Client: What chemical problem does this site on the bacterial plasmid stabilization protein pose?

Consultant: It is a mostly helical surface where leucines, a valine and a phenylalanine lie among polar and charged groups. A binder must cover greasy patches without leaving buried polar atoms unpaired.

Client: We start from a nanobody, numbered sequentially along its chain.

Target: MTYQLQFTDIALANLKKYPVKDQSLILGKTEQLADQPLQKSNVKRLVDFDVSYRLRAGNYRIFFERDDTLKIIDIIDILPRDRAYQRNR

Starting nanobody: QVQLVESGGGLVQAGGSLRLSCAASGSIADAILMGWYRQAPGKQRELVAAINSDDDLLYADSVKGRFTLSRDNAKNTVYLQMNSLKPEDTAVYYCNVLMRYRYWGQGTQVTVSS

Modelled complex:
């Protein structure tokens, strides 16, 4: 069963800044996530962040929450790797 | 909520041309990314072409120089002009638009005969 994807305003604003090739890569990874939310090796559960999960997409990190009852993946933020660890600062 | 409807598919001989249209039920002016994907029987869906909010274009290597992606925001429509078609281009073609949600059309069949 495929989860519904939705994006926060912050995630969209950041995504809009990235080159079209990176935008396409990121969106492709979020589609794969919606099909199999936590079975991918590039998904990590976070314990020190204000967001529960991270998905790796090349040089980007995708921060998301999930609701298994409503079948929703909420993309909270999308950041380059070198800025991702500073999200909760 | 936006609905996407593809049209313009069909049967064409190799070397021919088709123009696909994707009509949106609402404004697509604010879309972050939009474009076309295709899926042949037994294969995974693959990106064909995409255009972002800055009008930057991305094409799959297999279609560069033959396909042209464009949009008309006044008509809420995305177009794919397909020239020099090959049997390998045979697939269902899907329109995709990203705004707050990612929207997909139902697909239109393109069949290229040798």
């Amino acid at each position: 069963m495929t989860y519904q994807l939705q994006f926060t305003d912050i995630a969209l604003a950041n995504l809009k800044k990235y080159p079209v090739k990176d935008q396409s890569l990121i969106l492709g990874k979020t589609e794969q996530l919606a099909d199999q939310p936590l079975q991918k090796s590039n998904v990590k559960r976070l314990v020190d962040f204000d967001v529960s999960y991270r998905l790796r997409a090349g040089n980007y990190r995708i921060f998301f929450e999930r609701d298994d009852t409503l079948k929703i993946i909420d993309i909270i933020d999308i950041l380059p790797r070198d800025r991702a660890y500073q999200r909760n600062r | 909520q936006v609905q996407l409807v593809e049209s313009g598919g069909g049967l064409v001989q190799a070397g021919g041309s088709l123009r696909l249209s994707c009509a949106a039920s609402g404004s697509i002016a604010d879309a972050i990314l939009m474009g076309w994907y295709r899926q042949a029987p037994g294969k995974q869906r693959e990106l064909v072409a995409a255009i972002n909010s800055d009008d930057d274009l991305l094409y799959a290597d297999s279609v560069k120089g033959r396909f042209t992606l464009s949009r008309d925001n006044a008509k809420n429509t995305v177009y794919l002009q397909m020239n020099s078609l090959k049997p390998e281009d045979t697939a269902v073609y899907y329109c995709n638009v990203l705004m707050r949600y990612r929207y997909w059309g139902q697909g239109t069949q393109v069949t290229v005969s040798s």

Consultant: All structures and outcomes here are unverified predictions from a structural model, not measurements.

Client: What does L58P, in the binder's CDR2, do?

Consultant: It is predicted to be severely deleterious. The leucine rests against target V20, whereas the variant finds no reliable pose. Proline may distort the backbone as well as remove that contact.

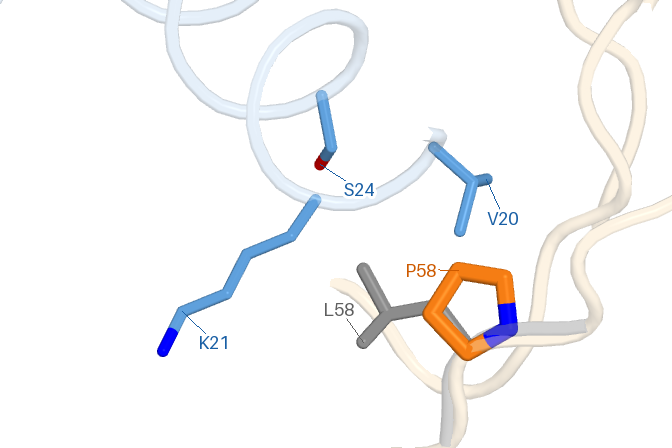
L58P overlaid on the earlier pose near target V20, K21 and S24, with the old side chain gray, the new orange and target residues blue. Here and below, any dashes link polar atoms that lie close in one sampled model; the discussion ignores those that don't recur across predictions.

Client: And N52E, L57F and L58R together in CDR2?

Consultant: That round is far inferior by the score. Originally, binder N52 and L58 cover target V20, L57 grazes it, and N52 hydrogen-bonds to target Q23. The variant cannot be placed with confidence. Two charges beside a valine may be costly, but the substitutions cannot be separated.

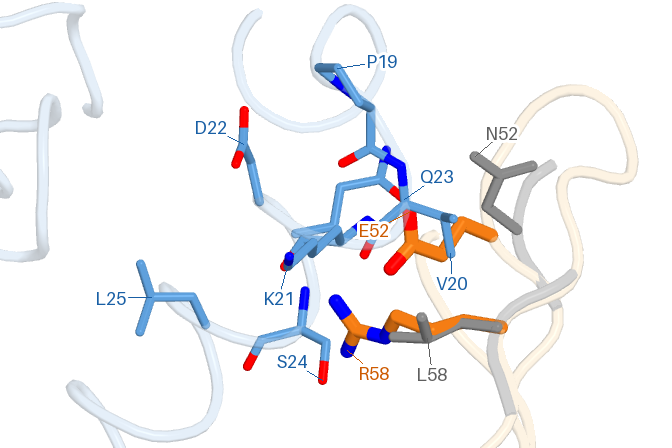
N52E and L58R overlaid on the earlier pose, with target P19 through L25.

Client: What about L33F in CDR1?

Consultant: It is predicted to be beneficial and becomes the running best. The leucine lies against target Q23 and L27; the ring keeps both and adds V20 and S24, probably covering the helix more fully.

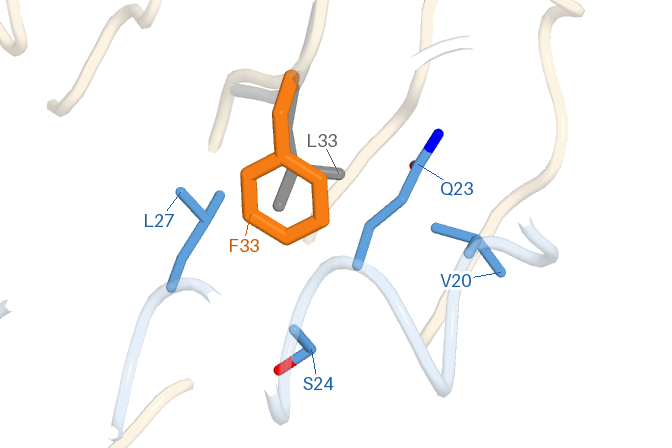
L33F with target V20, Q23, S24 and L27.

Client: Suppose we add L98F in CDR3?

Consultant: This substitution is predicted to be advantageous, so the running best now carries both phenylalanines. The ring extends leucine's contacts with target F7, L12 and L27 to L15, plausibly filling this hydrophobic patch better. Binder I32 and R100 also gain contact with target L12, though R100 loses a backbone-to-backbone hydrogen bond with F7.

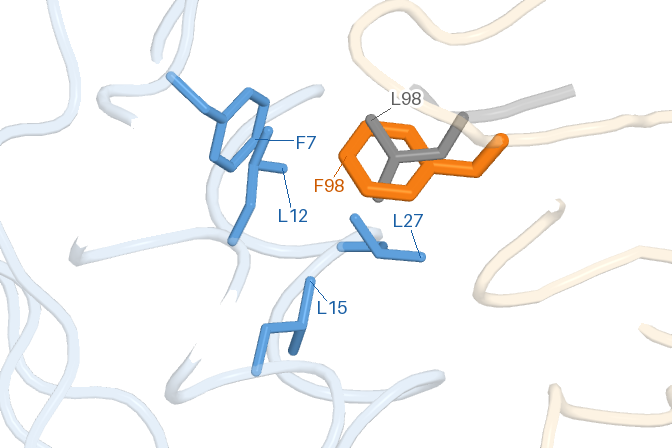
L98F with target F7, L12, L15 and L27.

Client: How does R102N in CDR3 fare?

Consultant: The prediction is neutral, and it is not kept. Arginine forms a salt bridge with target E31 and a hydrogen bond to the L27 backbone; asparagine only brushes E31. Binder framework residue W104 settles against E31, which may compensate.

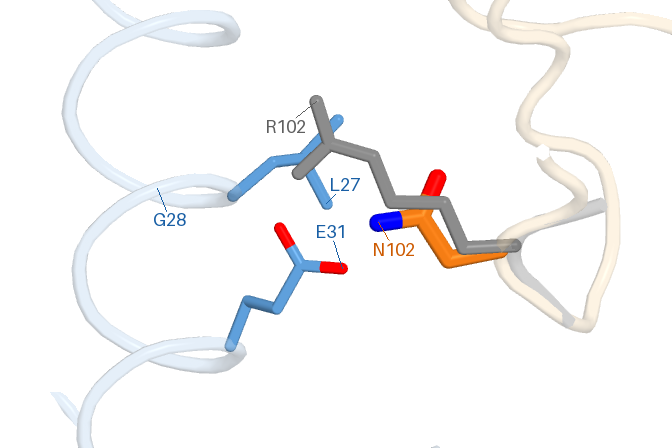
R102N with target L27, G28 and E31.

Client: What of F33G, L57T and M99Y, one in each CDR?

Consultant: Together they are predicted to be very damaging. Glycine gives up all the ring's contacts with target V20, Q23, S24 and L27. Binder positions 57 and 99 are marginal before and after, so the missing ring is the likeliest cause, though it is not isolated.

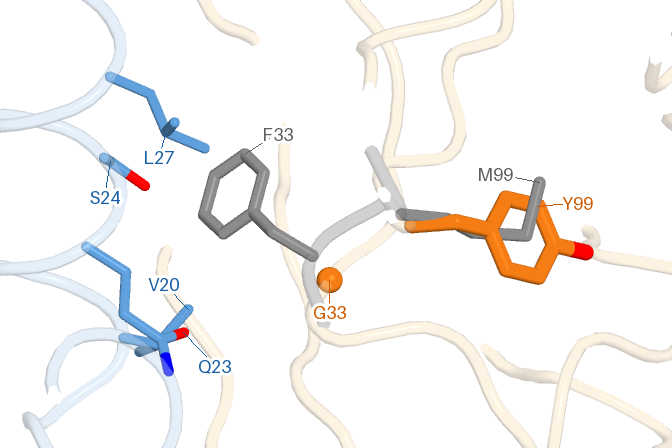
F33G and M99Y with target V20, Q23, S24 and L27.

Client: And Y101R in CDR3?

Consultant: It is predicted to be tolerated, leaving the running best unchanged. Tyrosine only skims target Q4, L5 and Q6, and arginine makes no lasting contact, so there is probably little to lose.

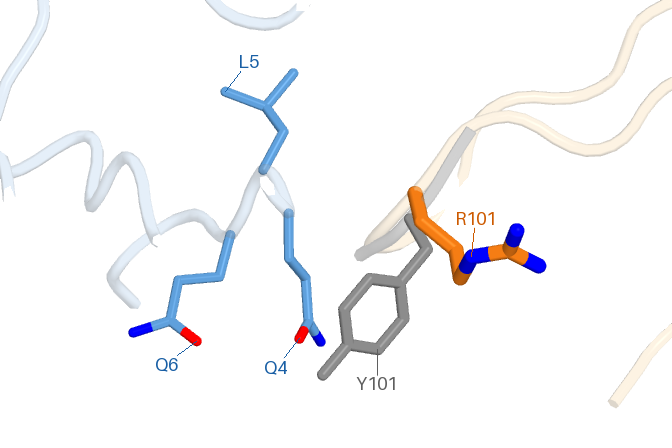
Y101R with target Q4, L5 and Q6.

Client: What happens with D54M in CDR2?

Consultant: The score hardly moves, and it is not adopted. Aspartate grazes target K16, and methionine grazes K16, K17 and Y18. Neither the charge nor the greasy chain seems to matter at this edge.

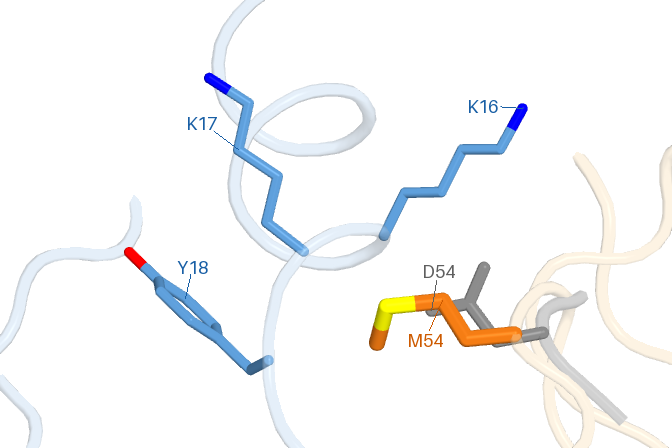
D54M with target K16, K17 and Y18.

Client: What if F33L is combined with Y101R and R102N?

Consultant: The combination is superior by the score and becomes the running best, with F98 retained. Leucine holds target Q23, S24 and L27 but releases V20. Binder R101 has no steady partner, N102 gives up the salt bridge to target E31, and F98 loses target L15. These losses do not explain the gain. Both CDR3 substitutions are neutral alone, but F33L is never tried alone, so the credit stays with the set.

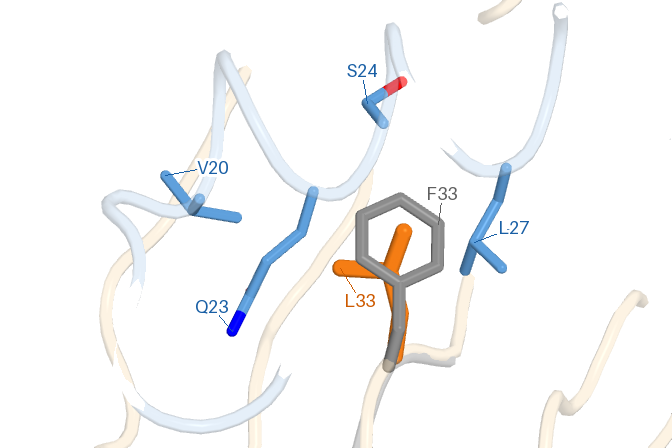
F33L with target V20, Q23, S24 and L27.

Client: How about L33I in CDR1, with N52A and D56H in CDR2?

Consultant: The predicted effect is strongly deleterious. The pose shifts, and isoleucine keeps only target L27. Binder positions 52 and 56 leave target V20 to hover near F7 and L12, and the hydrogen bond to Q23 disappears. The original residues may jointly fix the binder's orientation.

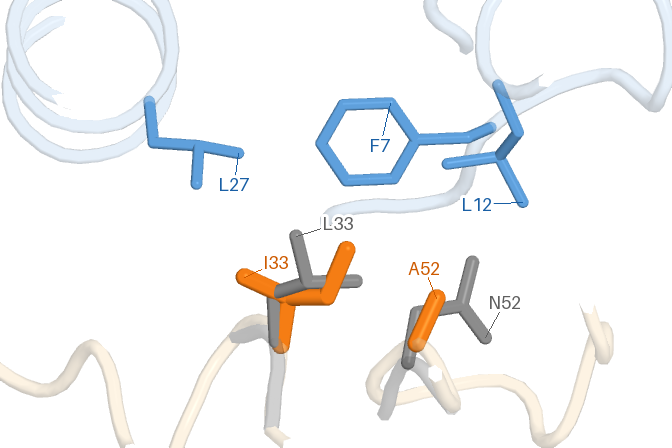
L33I and N52A with target F7, L12 and L27, the old binder overlaid on the new pose.

Client: And L33M, N52H and L58N, in the same loops?

Consultant: This round is inferior by the score. The pose moves, with methionine retaining only target L27. Binder H52 and N58 both hydrogen-bond to target Q23, and framework Y37 to target S24, but positions 52, 56 and 58 all lose V20. Extra polar bonds apparently do not repay the lost packing.

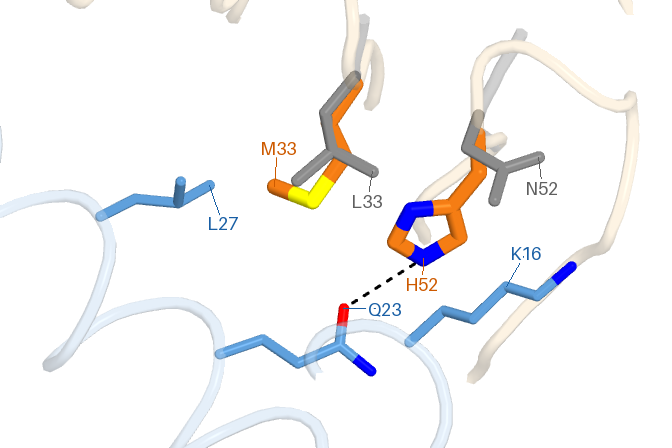
L33M and N52H with target K16, Q23 and L27, the old binder overlaid on the new pose.

Client: What does I32V in CDR1 do?

Consultant: It is predicted to be damaging. Isoleucine sits against target L12 and L15; valine touches L15 and K16 instead, and binder L33 loses target Q23. One carbon shorter, valine probably cannot span both leucines.

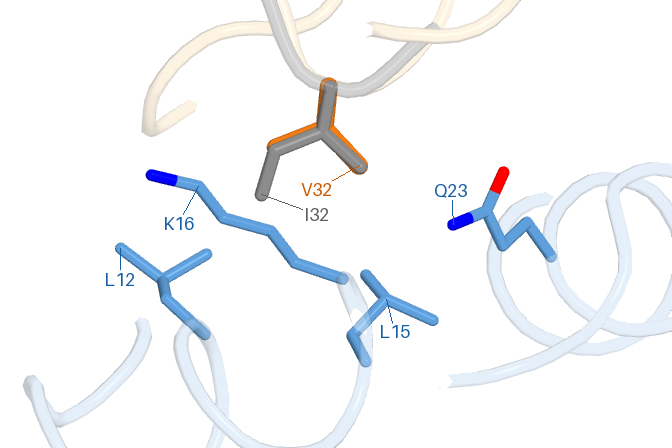
I32V with target L12, L15, K16 and Q23.

Client: What about L33F, D56G and F98N, across the three CDRs?

Consultant: By the score, they are far inferior. Position 33 keeps its partners, but glycine nearly lets go of target V20, and asparagine loses target F7 and L12, keeping L27. New backbone hydrogen bonds to target L5 and F7 do not rescue it. A polar amide in the greasy patch is a plausible culprit, though the glycine could share the blame.

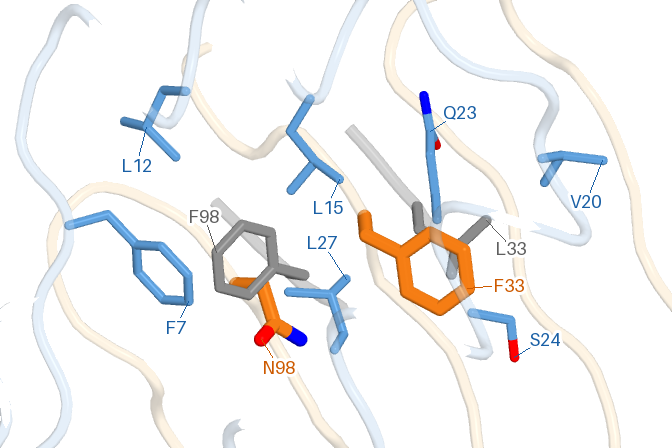
L33F and F98N with target F7, L12, L15, V20, Q23, S24 and L27.

Client: And S53D in CDR2, with F98L and R100L in CDR3?

Consultant: That set is predicted to be deleterious. Binder position 53 only brushes target K16 either way, while L98 loses target L12. L100 still meets L12 and the F7 backbone, but cannot form arginine's salt bridge with target D9. Binder L33 also loses target S24 and L27, so several causes are possible.

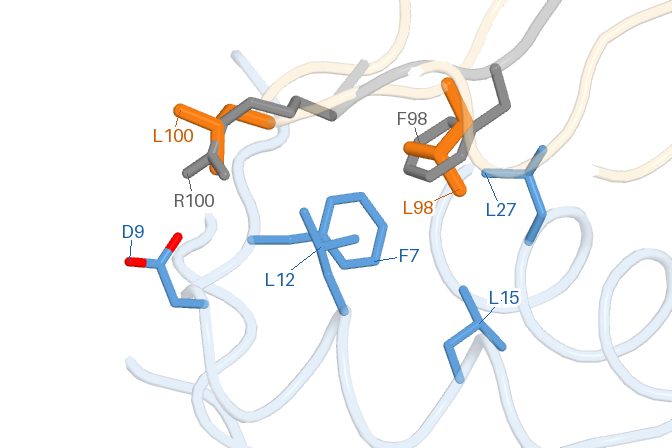
F98L and R100L with target F7, D9, L12, L15 and L27.

Client: How does F98L fare alone?

Consultant: It is predicted to be neutral, and F98 stays. Leucine keeps target F7 and L27 while losing L12. The ring's earlier advantage may therefore depend on its neighbors, which then included binder F33. The previous round's decline probably involves S53D or R100L.

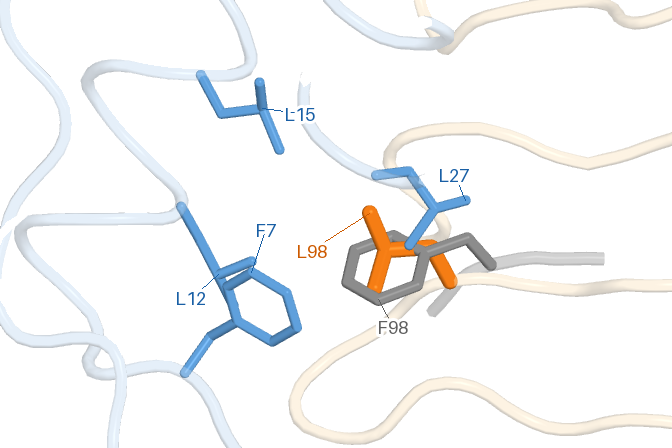
F98L with target F7, L12, L15 and L27.

Client: And R100I in CDR3?

Consultant: The substitution is inferior by the score. Arginine pairs with target D9, hydrogen-bonds to the F7 backbone and lies against L12; isoleucine merely grazes F7. Long reach and a positive tip seem to suit this spot, consistent with the decline in the round containing R100L.

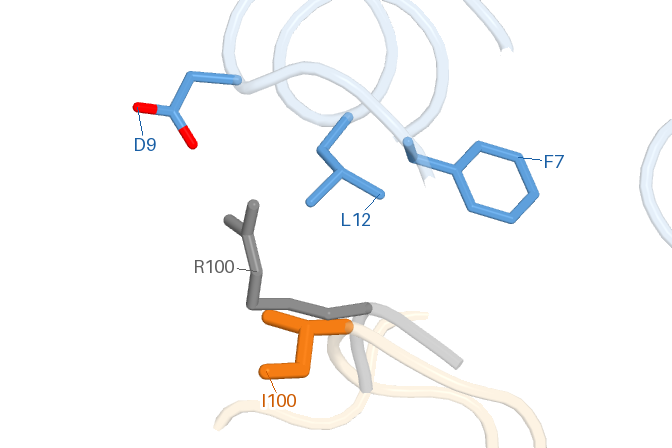
R100I with target F7, D9 and L12.

Client: Which design is best overall?

Consultant: The one carrying L98F, Y101R and R102N, with leucine restored at position 33. It is far superior to the start by the score, and its interface is predicted with confidence.

Final nanobody: QVQLVESGGGLVQAGGSLRLSCAASGSIADAILMGWYRQAPGKQRELVAAINSDDDLLYADSVKGRFTLSRDNAKNTVYLQMNSLKPEDTAVYYCNVFMRRNYWGQGTQVTVSS

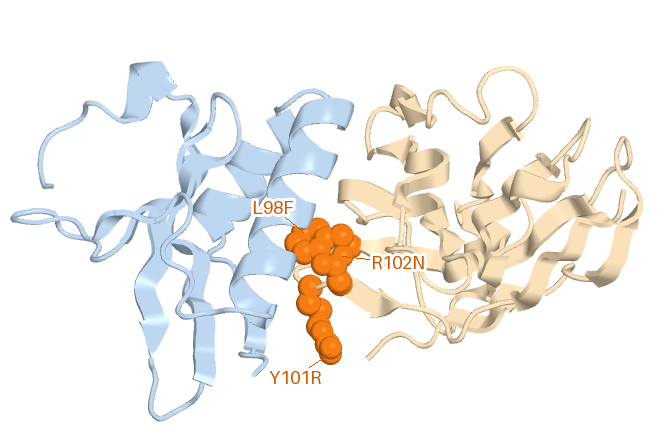
The final complex, with the target pale blue, the binder pale orange and side chains that differ from the start as orange spheres.

Client: So what does this target want from a binder?

Consultant: The predictions favor hydrophobic coverage backed by a few polar anchors. Binder I32 spans target L12 and L15. Leucine or phenylalanine at binder position 33 covers target Q23, S24 and L27, and either residue at 98 meets target F7 and L27. Binder N52, D56 and L58 surround target V20, with N52 bonding to Q23, although the evidence there comes mostly from combined substitutions. Binder R100 supplies a positive partner for target D9, while positions 54, 101 and 102 appear more permissive.

The predictions argue against proline at 58, valine at 32 and aliphatic replacements for R100. Less directly, they disfavor glycine at 33, a polar side chain at 98, and CDR2 changes that uncover target V20.